# Nanobody edits at the helix and strand surface of a DUF503 protein

Target, a DUF503 domain-containing protein from Acidobacteriota: MDVESPLFVAVAEIELHLPGARTLKDKRQDIRSLVERLRHRLTVLVVESDHQELHQRAALAVSAMATDAEAARGTVARALDVVHETFSGVVLDERVKVVQVR

Starting nanobody (VHH): QVQLVESGGGVVQPGRSLRLSCAASGFDISDRLMGWYRQAPGKQRELVASISISGGRTNYADSVKGRFTISRDNSKNTMYLQMNSLKPEDTAVYYCATGADYENDEYGYWGQGTQVTVSS

This is the structural model for those sequences.
């Protein structure tokens, strides 16, 4: 009788400031580009999780699943690196949480 | 309970150095972006430096670039700010935090502050 492997989800929450955005359209272009880049480069789920109506603020949530906690954490950490490498605005806050779901 | 405790402030002459420390308890600093902020009398609080979760990305206010260095030691759950070539305009209360104060919105946790005074 086989024992099930553990299953982990890592979530990174990221708060962004766009000092150069003058309109919601400016923000949406920058945020969409960032989100598409994250989805294309990594095996992650990404959503804009808050501040949708603010033209100089955005919040993103990024998640990854793995059977090893450090692997899941590593994937969202790589997402944070992509944000820092490619986002033209300011990262105001980051936090990571890893949860065992099985 | 979450706590951030700053230390290392003092009164120094211009051109001297200080090293600030921020000891954290109740959470792992390795899971958070960490930052140093300062507030001079009559001024709004401003970001001085921040350091990413990975530790490979730092951000500095233009006024301190080249003079200040943020770092952290995750094994001690402690963040540092090395302040070199101090100027009178660096006089402020310095706070460590797990987030940013943007337009009176507070994110994360904040210490009570440590005073730095640079005067001749």
């Amino acid at each position: 009788m086989d024992v099930e492997s553990p299953l982990f989800v890592a979530v990174a929450e990221i708060e962004l400031h766009l000092p150069g955005a003058r309109t919601l359209k400016d923000k949406r272009q920058d945020i969409r580009s960032l989100v598409e880049r994250l989805r294309h480069r990594l095996t992650v789920l990404v959503v804009e999780s808050d501040h949708q109506e603010l033209h100089q603020r955005a919040a993103l949530a990024v998640s990854a699943m793995a059977t090893d906690a450090e692997a899941a954490r590593g994937t969202v950490a790589r997402a944070l690196d992509v944000v820092h490498e490619t986002f033209s605005g300011v990262v105001l806050d980051e936090r990571v949480k890893v949860v065992q779901v099985r | 309970q979450v706590q951030l405790v700053e230390s290392g402030g003092g009164v120094v002459q211009p051109g001297r150095s200080l090293r600030l420390s921020c000891a954290a308890s109740g959470f792992d600093i390795s899971d958070r972006l960490m930052g140093w902020y300062r507030q001079a009398p009559g001024k709004q609080r401003e970001l001085v430096a921040s350091i990413s979760i990975s530790g490979g990305r730092t951000n500095y206010a233009d006024s301190v670039k080249g003079r200040f260095t943020i770092s952290r030691d995750n094994s001690k759950n402690t963040m540092y700010l090395q302040m070199n070539s101090l100027k009178p305009e660096d006089t402020a209360v310095y706070y460590c935090a797990t987030g940013a104060d943007y337009e009176n919105d507070e994110y994360g946790y904040w210490g009570q502050g440590t005073q730095v005074t640079v005067s001749s």

The site combined a helical surface, including target Asp81, His84 and Glu85, with a strand containing target Leu92 to Val96. In the starting binder, Asp31 and Leu33 of CDR1 paired with this strand through backbone hydrogen bonds. CDR2 spanned helix and strand, while CDR3 touched target Leu92 and His17.

All structures and binding effects described here were computed, and none was measured. Numbering is sequential along each chain rather than by an antibody scheme.

## The CDR2 helix contact and the CDR3 tip

The mutant with binder Arg57 to Leu was expected to be a stronger binder than the start and became the best design so far. This CDR2 arginine had lain against target His84 and formed a salt bridge with Glu85. Leucine rested on target Asp81 and Glu85, and binder Ala100 gained a backbone hydrogen bond to the strand as Leu33 lost its own. Packing may have mattered more here than charge.

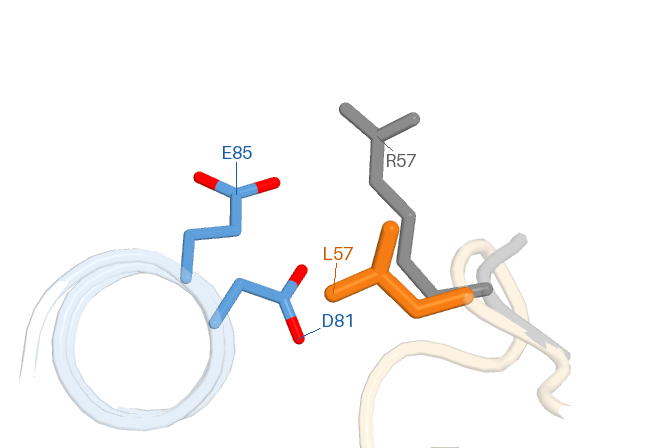
Binder Arg57 to Leu, with the old side chain in gray, the new one in orange, and target Asp81 and Glu85 in blue. Each close-up shows one of several predicted models, with close polar atoms joined by dashes; some don't hold up in repeat predictions, and the text doesn't count them.

Together, binder Leu57 to Phe and Ala100 to Gly were expected to help, and both were carried forward. The broader phenyl ring reached target His84 as well as Asp81 and Glu85, while glycine gave up alanine's packing and hydrogen bond with target Leu92. The pose shifted, restoring the backbone bond between binder Leu33 and target Glu94. Neither edit could be credited alone.

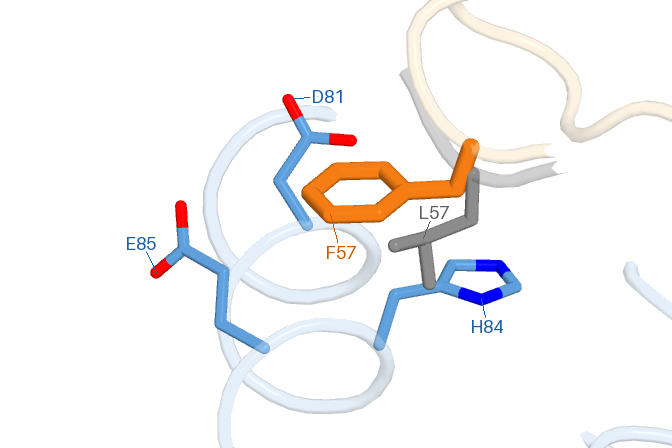
Binder Leu57 to Phe beside target Asp81, His84 and Glu85.

Binder Tyr102 to Asn, in CDR3, was expected to make little difference and was not kept. Tyrosine had touched target Glu15 and Asp93, whereas asparagine found no lasting partner. A new backbone hydrogen bond between binder Gly100 and target Leu92 may have offset the loss.

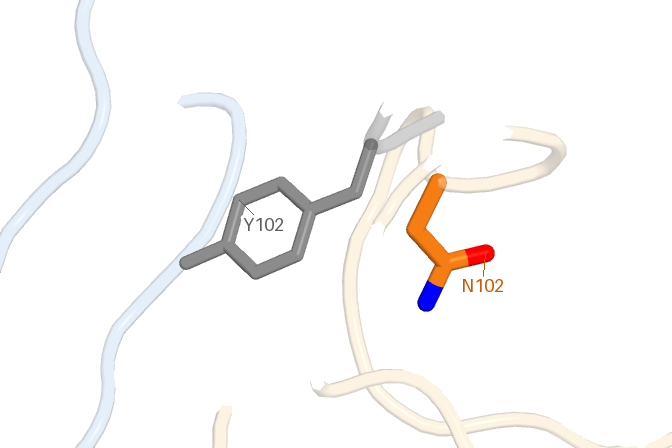
Binder Tyr102 to Asn, with no target residue near enough to draw.

Combining binder Gly56 to Lys with Tyr102 to Arg was expected to give a stronger binder, which became the best design so far. Lysine formed a salt bridge with target Asp81 where glycine had made no steady contact, although binder Ser54 lost its hydrogen bond to that aspartate. Arg102 dropped tyrosine's contacts without replacing them in this model. The new charge pair was a plausible cause, but the lysine was never tested alone.

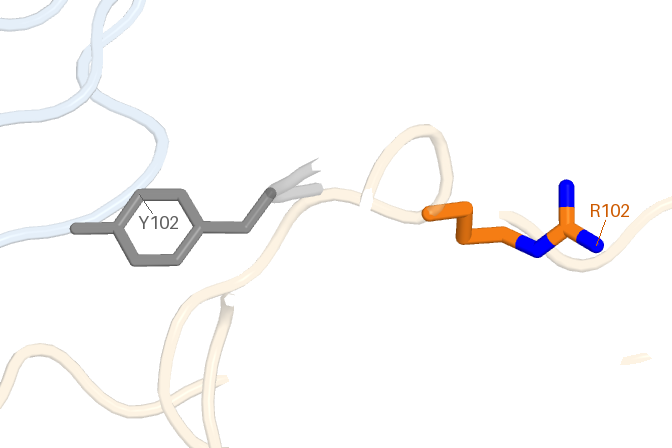
Binder Tyr102 to Arg, with no target residue within drawing distance.

## The CDR2 core

With binder Ile53 to Gln and Phe57 to Ser, the mutant was expected to be a far weaker binder and was discarded. Isoleucine had covered target Glu94, Arg95 and Val96, and phenylalanine had covered the helix. The mutant could not be placed reliably, so its contacts were unknown. Making both hydrophobic side chains polar probably removed important packing.

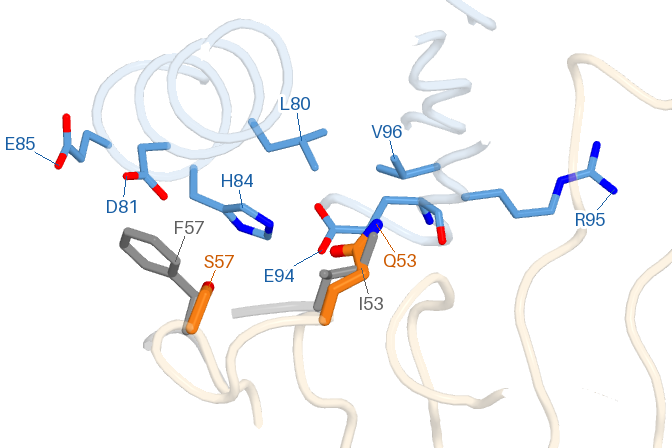
Binder Ile53 to Gln and Phe57 to Ser, overlaid on the earlier pose, with target Leu80, Asp81, His84, Glu85 and Glu94 to Val96.

The single edit of binder Ser52 to Gln was expected to hurt greatly, so serine stayed. Both side chains lay against target His84, and the contacts did not explain the difference. The space beside the helix may have been too tight for glutamine.

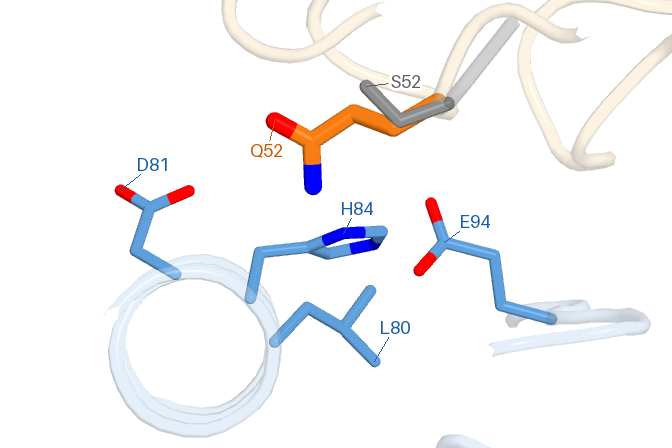
Binder Ser52 to Gln among target Leu80, Asp81, His84 and Glu94.

## The target strand and its margins

Binder Gly99 to Arg with Gly100 to Asn was expected to yield a weaker binder, and both CDR3 glycines were retained. The Gly99 backbone had hydrogen-bonded to target Asp93, and Gly100 had grazed target Leu92. Their replacements only brushed the strand, although binder Arg102 gained a salt bridge with target Asp50. Glycine's backbone freedom may have helped the loop approach closely.

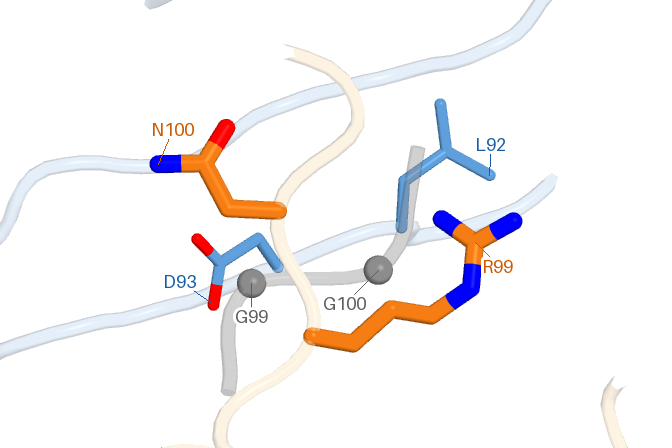
Binder Gly99 to Arg and Gly100 to Asn near target Leu92 and Asp93.

Predicted binding was essentially unchanged by binder Glu106 to Arg, which was not adopted. Neither side chain engaged the target steadily, probably explaining why this CDR3 position tolerated a charge reversal. Elsewhere, binder Ile53 traded contact with target Arg95 for Leu80.

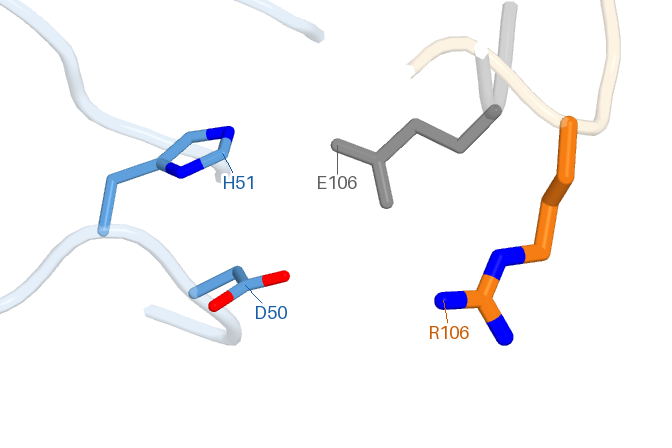
Binder Glu106 to Arg, shown with target Asp50 and His51.

In CDR2, binder Asn59 to Trp was expected to help, and this mutant became the best design so far. Asparagine had scarcely reached target Val90, whereas the large indole ring settled against it. Binder Leu33 also gained contact with target Val91. Covering this nonpolar stretch of strand was the likely benefit.

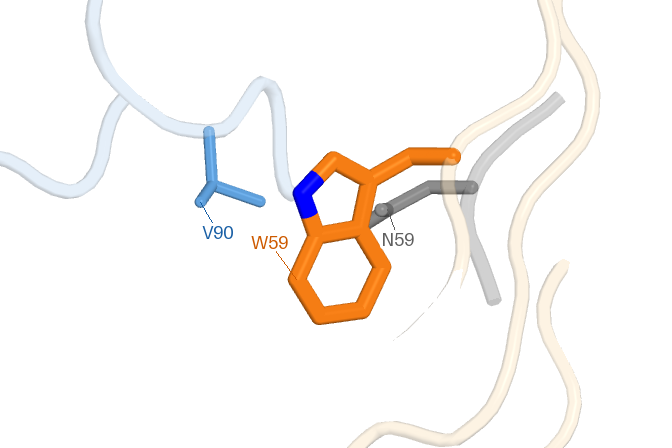
Binder Asn59 to Trp next to target Val90.

## The strand contacts and the charged patch facing CDR3

A mutant carrying binder Ile53 to Gly and Arg102 to Phe was expected to be a much weaker binder and was set aside. Glycine preserved the backbone hydrogen bond to target Glu94 but none of isoleucine's packing. In the best design so far, Arg102 formed a salt bridge with target Glu15, despite lying near the target's own Arg57 and Arg95. Phenylalanine held no steady contact, and the salt bridge from binder Asp101 to target Arg57 also disappeared. Either edit could have contributed.

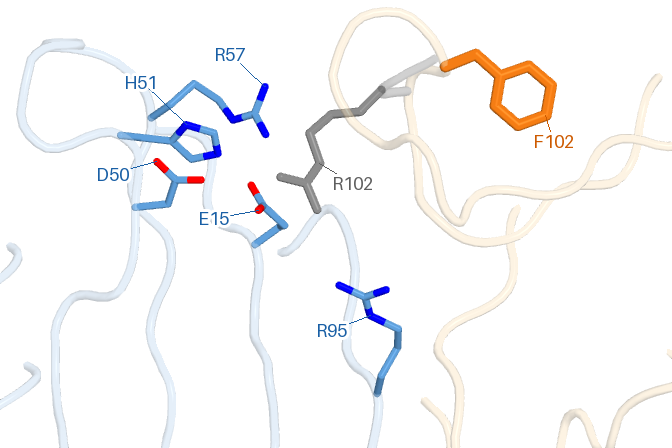
Binder Arg102 to Phe with target Glu15, Asp50, His51, Arg57 and Arg95.

Pairing binder Ile53 to Val with Arg102 to His was expected to hurt, and neither was kept. The shorter valine retained target Glu94 and Val96 but exchanged Arg95 for Leu80. Histidine, usually uncharged, touched target Glu15 without a salt bridge, and binder Asp101 again lost its bridge. The two effects could not be separated.

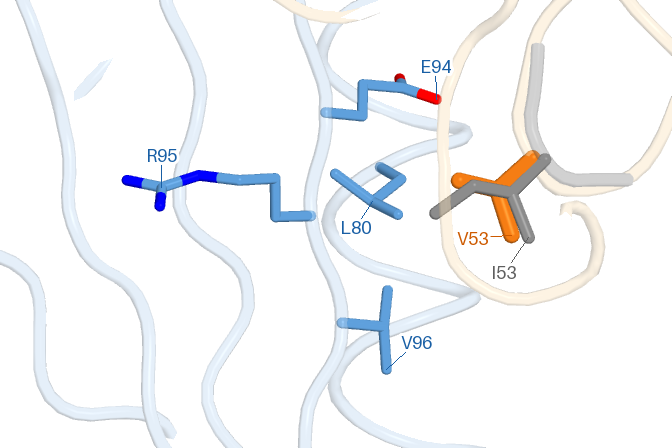
Binder Ile53 to Val against target Leu80, Glu94, Arg95 and Val96.

On its own, binder Arg102 to Trp was expected to make a weaker binder, so arginine remained. Tryptophan lay on target Leu92 instead of pairing with Glu15, and binder Gly99, Asp101 and Tyr107 lost their contacts with target Asp93, Arg57 and Arg95, respectively. This suggested that arginine helped position CDR3 across the charged patch.

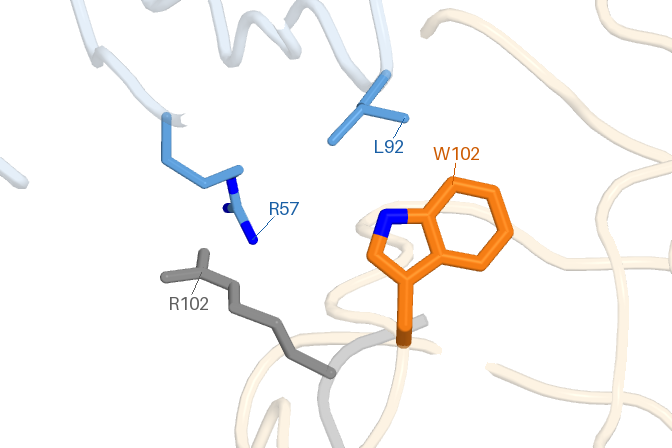
Binder Arg102 to Trp with target Arg57 and Leu92.

Further along CDR3, binder Asp105 to Trp was expected to hurt and was dropped. Aspartate had only skimmed target Arg95, and tryptophan made no persistent contact, so the contacts explained little. Losing a negative charge near that arginine may have played a part.

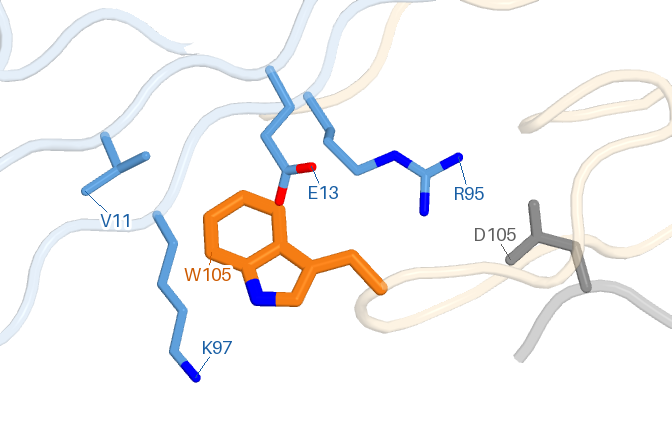
Binder Asp105 to Trp with target Val11, Glu13, Arg95 and Lys97.

The mutant with binder Ile53 to Val and Gly100 to Val was expected to be a weaker binder and was not retained. Val53 again exchanged target Arg95 for Leu80. Val100 pressed against target Glu15, Leu92 and Asp93, where glycine had made only glancing contact. Binder Arg102 gained a bridge to target Asp50 but lost its packing on Glu15, and binder Asp101 and Tyr107 lost contacts too. The added bulk may have displaced the loop, although Val53 could also have been responsible.

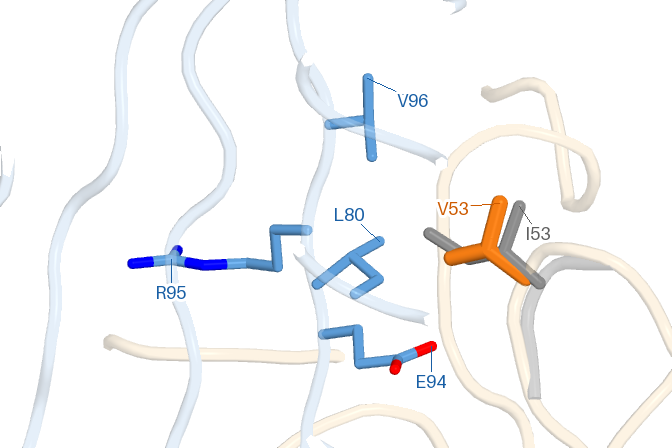
Binder Ile53 to Val in this mutant, with target Leu80, Glu94, Arg95 and Val96.

## The CDR2 serines beside the helix

Binder Ser52 to Thr was expected to hurt and was rejected. Threonine kept the contact with target His84 and added Glu94, but binder Leu33 parted from target Val91. As with glutamine, a larger side chain appeared to fit poorly here.

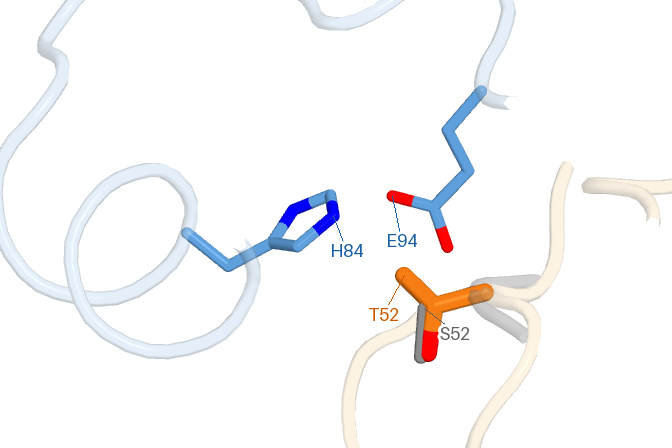
Binder Ser52 to Thr beside target His84 and Glu94.

A weaker binder was expected from binder Ser54 to Trp with Asp105 to Ser, leaving the best design so far unchanged. Ser54 had lightly touched target Asp81, whereas tryptophan lay on target Ala77 and Leu80. Ser105 lost aspartate's marginal contact with target Arg95, and binder Arg32 gained a salt bridge with target Asp93. These mostly added contacts did not account for the outcome.

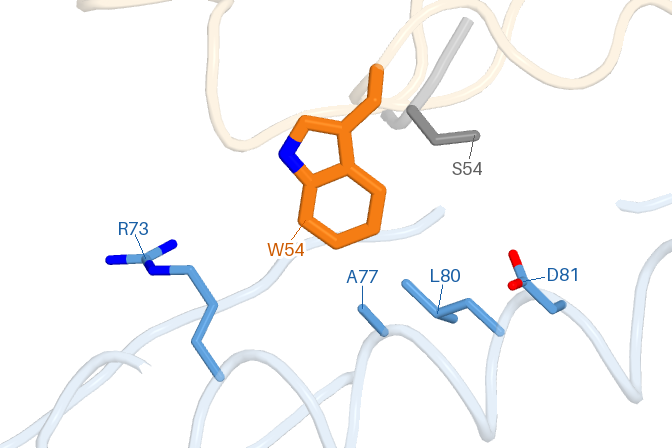
Binder Ser54 to Trp with target Arg73, Ala77, Leu80 and Asp81.

## The whole interface

The best design overall carried Gly56 to Lys, Arg57 to Phe, Asn59 to Trp, Ala100 to Gly and Tyr102 to Arg. It was expected to be a far stronger binder than the start, and its interface was predicted with confidence.

Final nanobody: QVQLVESGGGVVQPGRSLRLSCAASGFDISDRLMGWYRQAPGKQRELVASISISGKFTWYADSVKGRFTISRDNSKNTMYLQMNSLKPEDTAVYYCATGGDRENDEYGYWGQGTQVTVSS

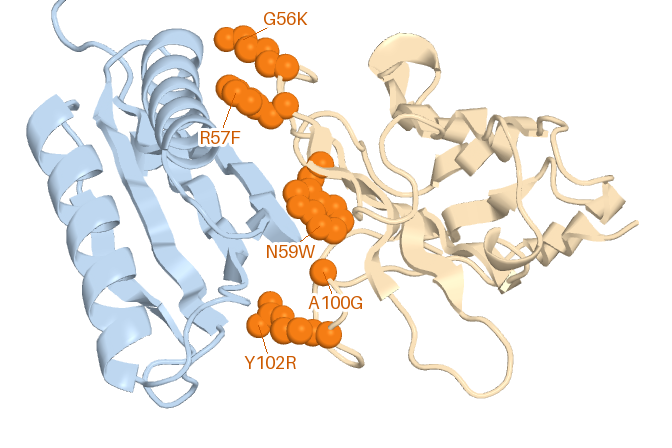
The final complex, with the target in pale blue, the binder in pale orange and side chains that differ from the start as orange spheres.

The predictions favored a binder that paired its CDR1 backbone with the target strand at binder positions 31 and 33, and packed hydrophobic CDR2 side chains across the site. These were Ile53 on target Glu94 to Val96, Phe57 on the helix and Trp59 on target Val90. Complementary charges accompanied them: binder Asp31, Lys56, Asp101 and Arg102 met target Arg73, Asp81, Arg57 and Glu15, respectively.

On the binder, the predictions also favored a small serine at 52, aspartate at 105 and, from combined edits only, glycines at 99 and 100. They disfavored enlarging 52, making 53 and 57 polar together, and replacing Arg102 with an aromatic ring. Every mutant that shortened 53 also fared worse, although each carried a second edit.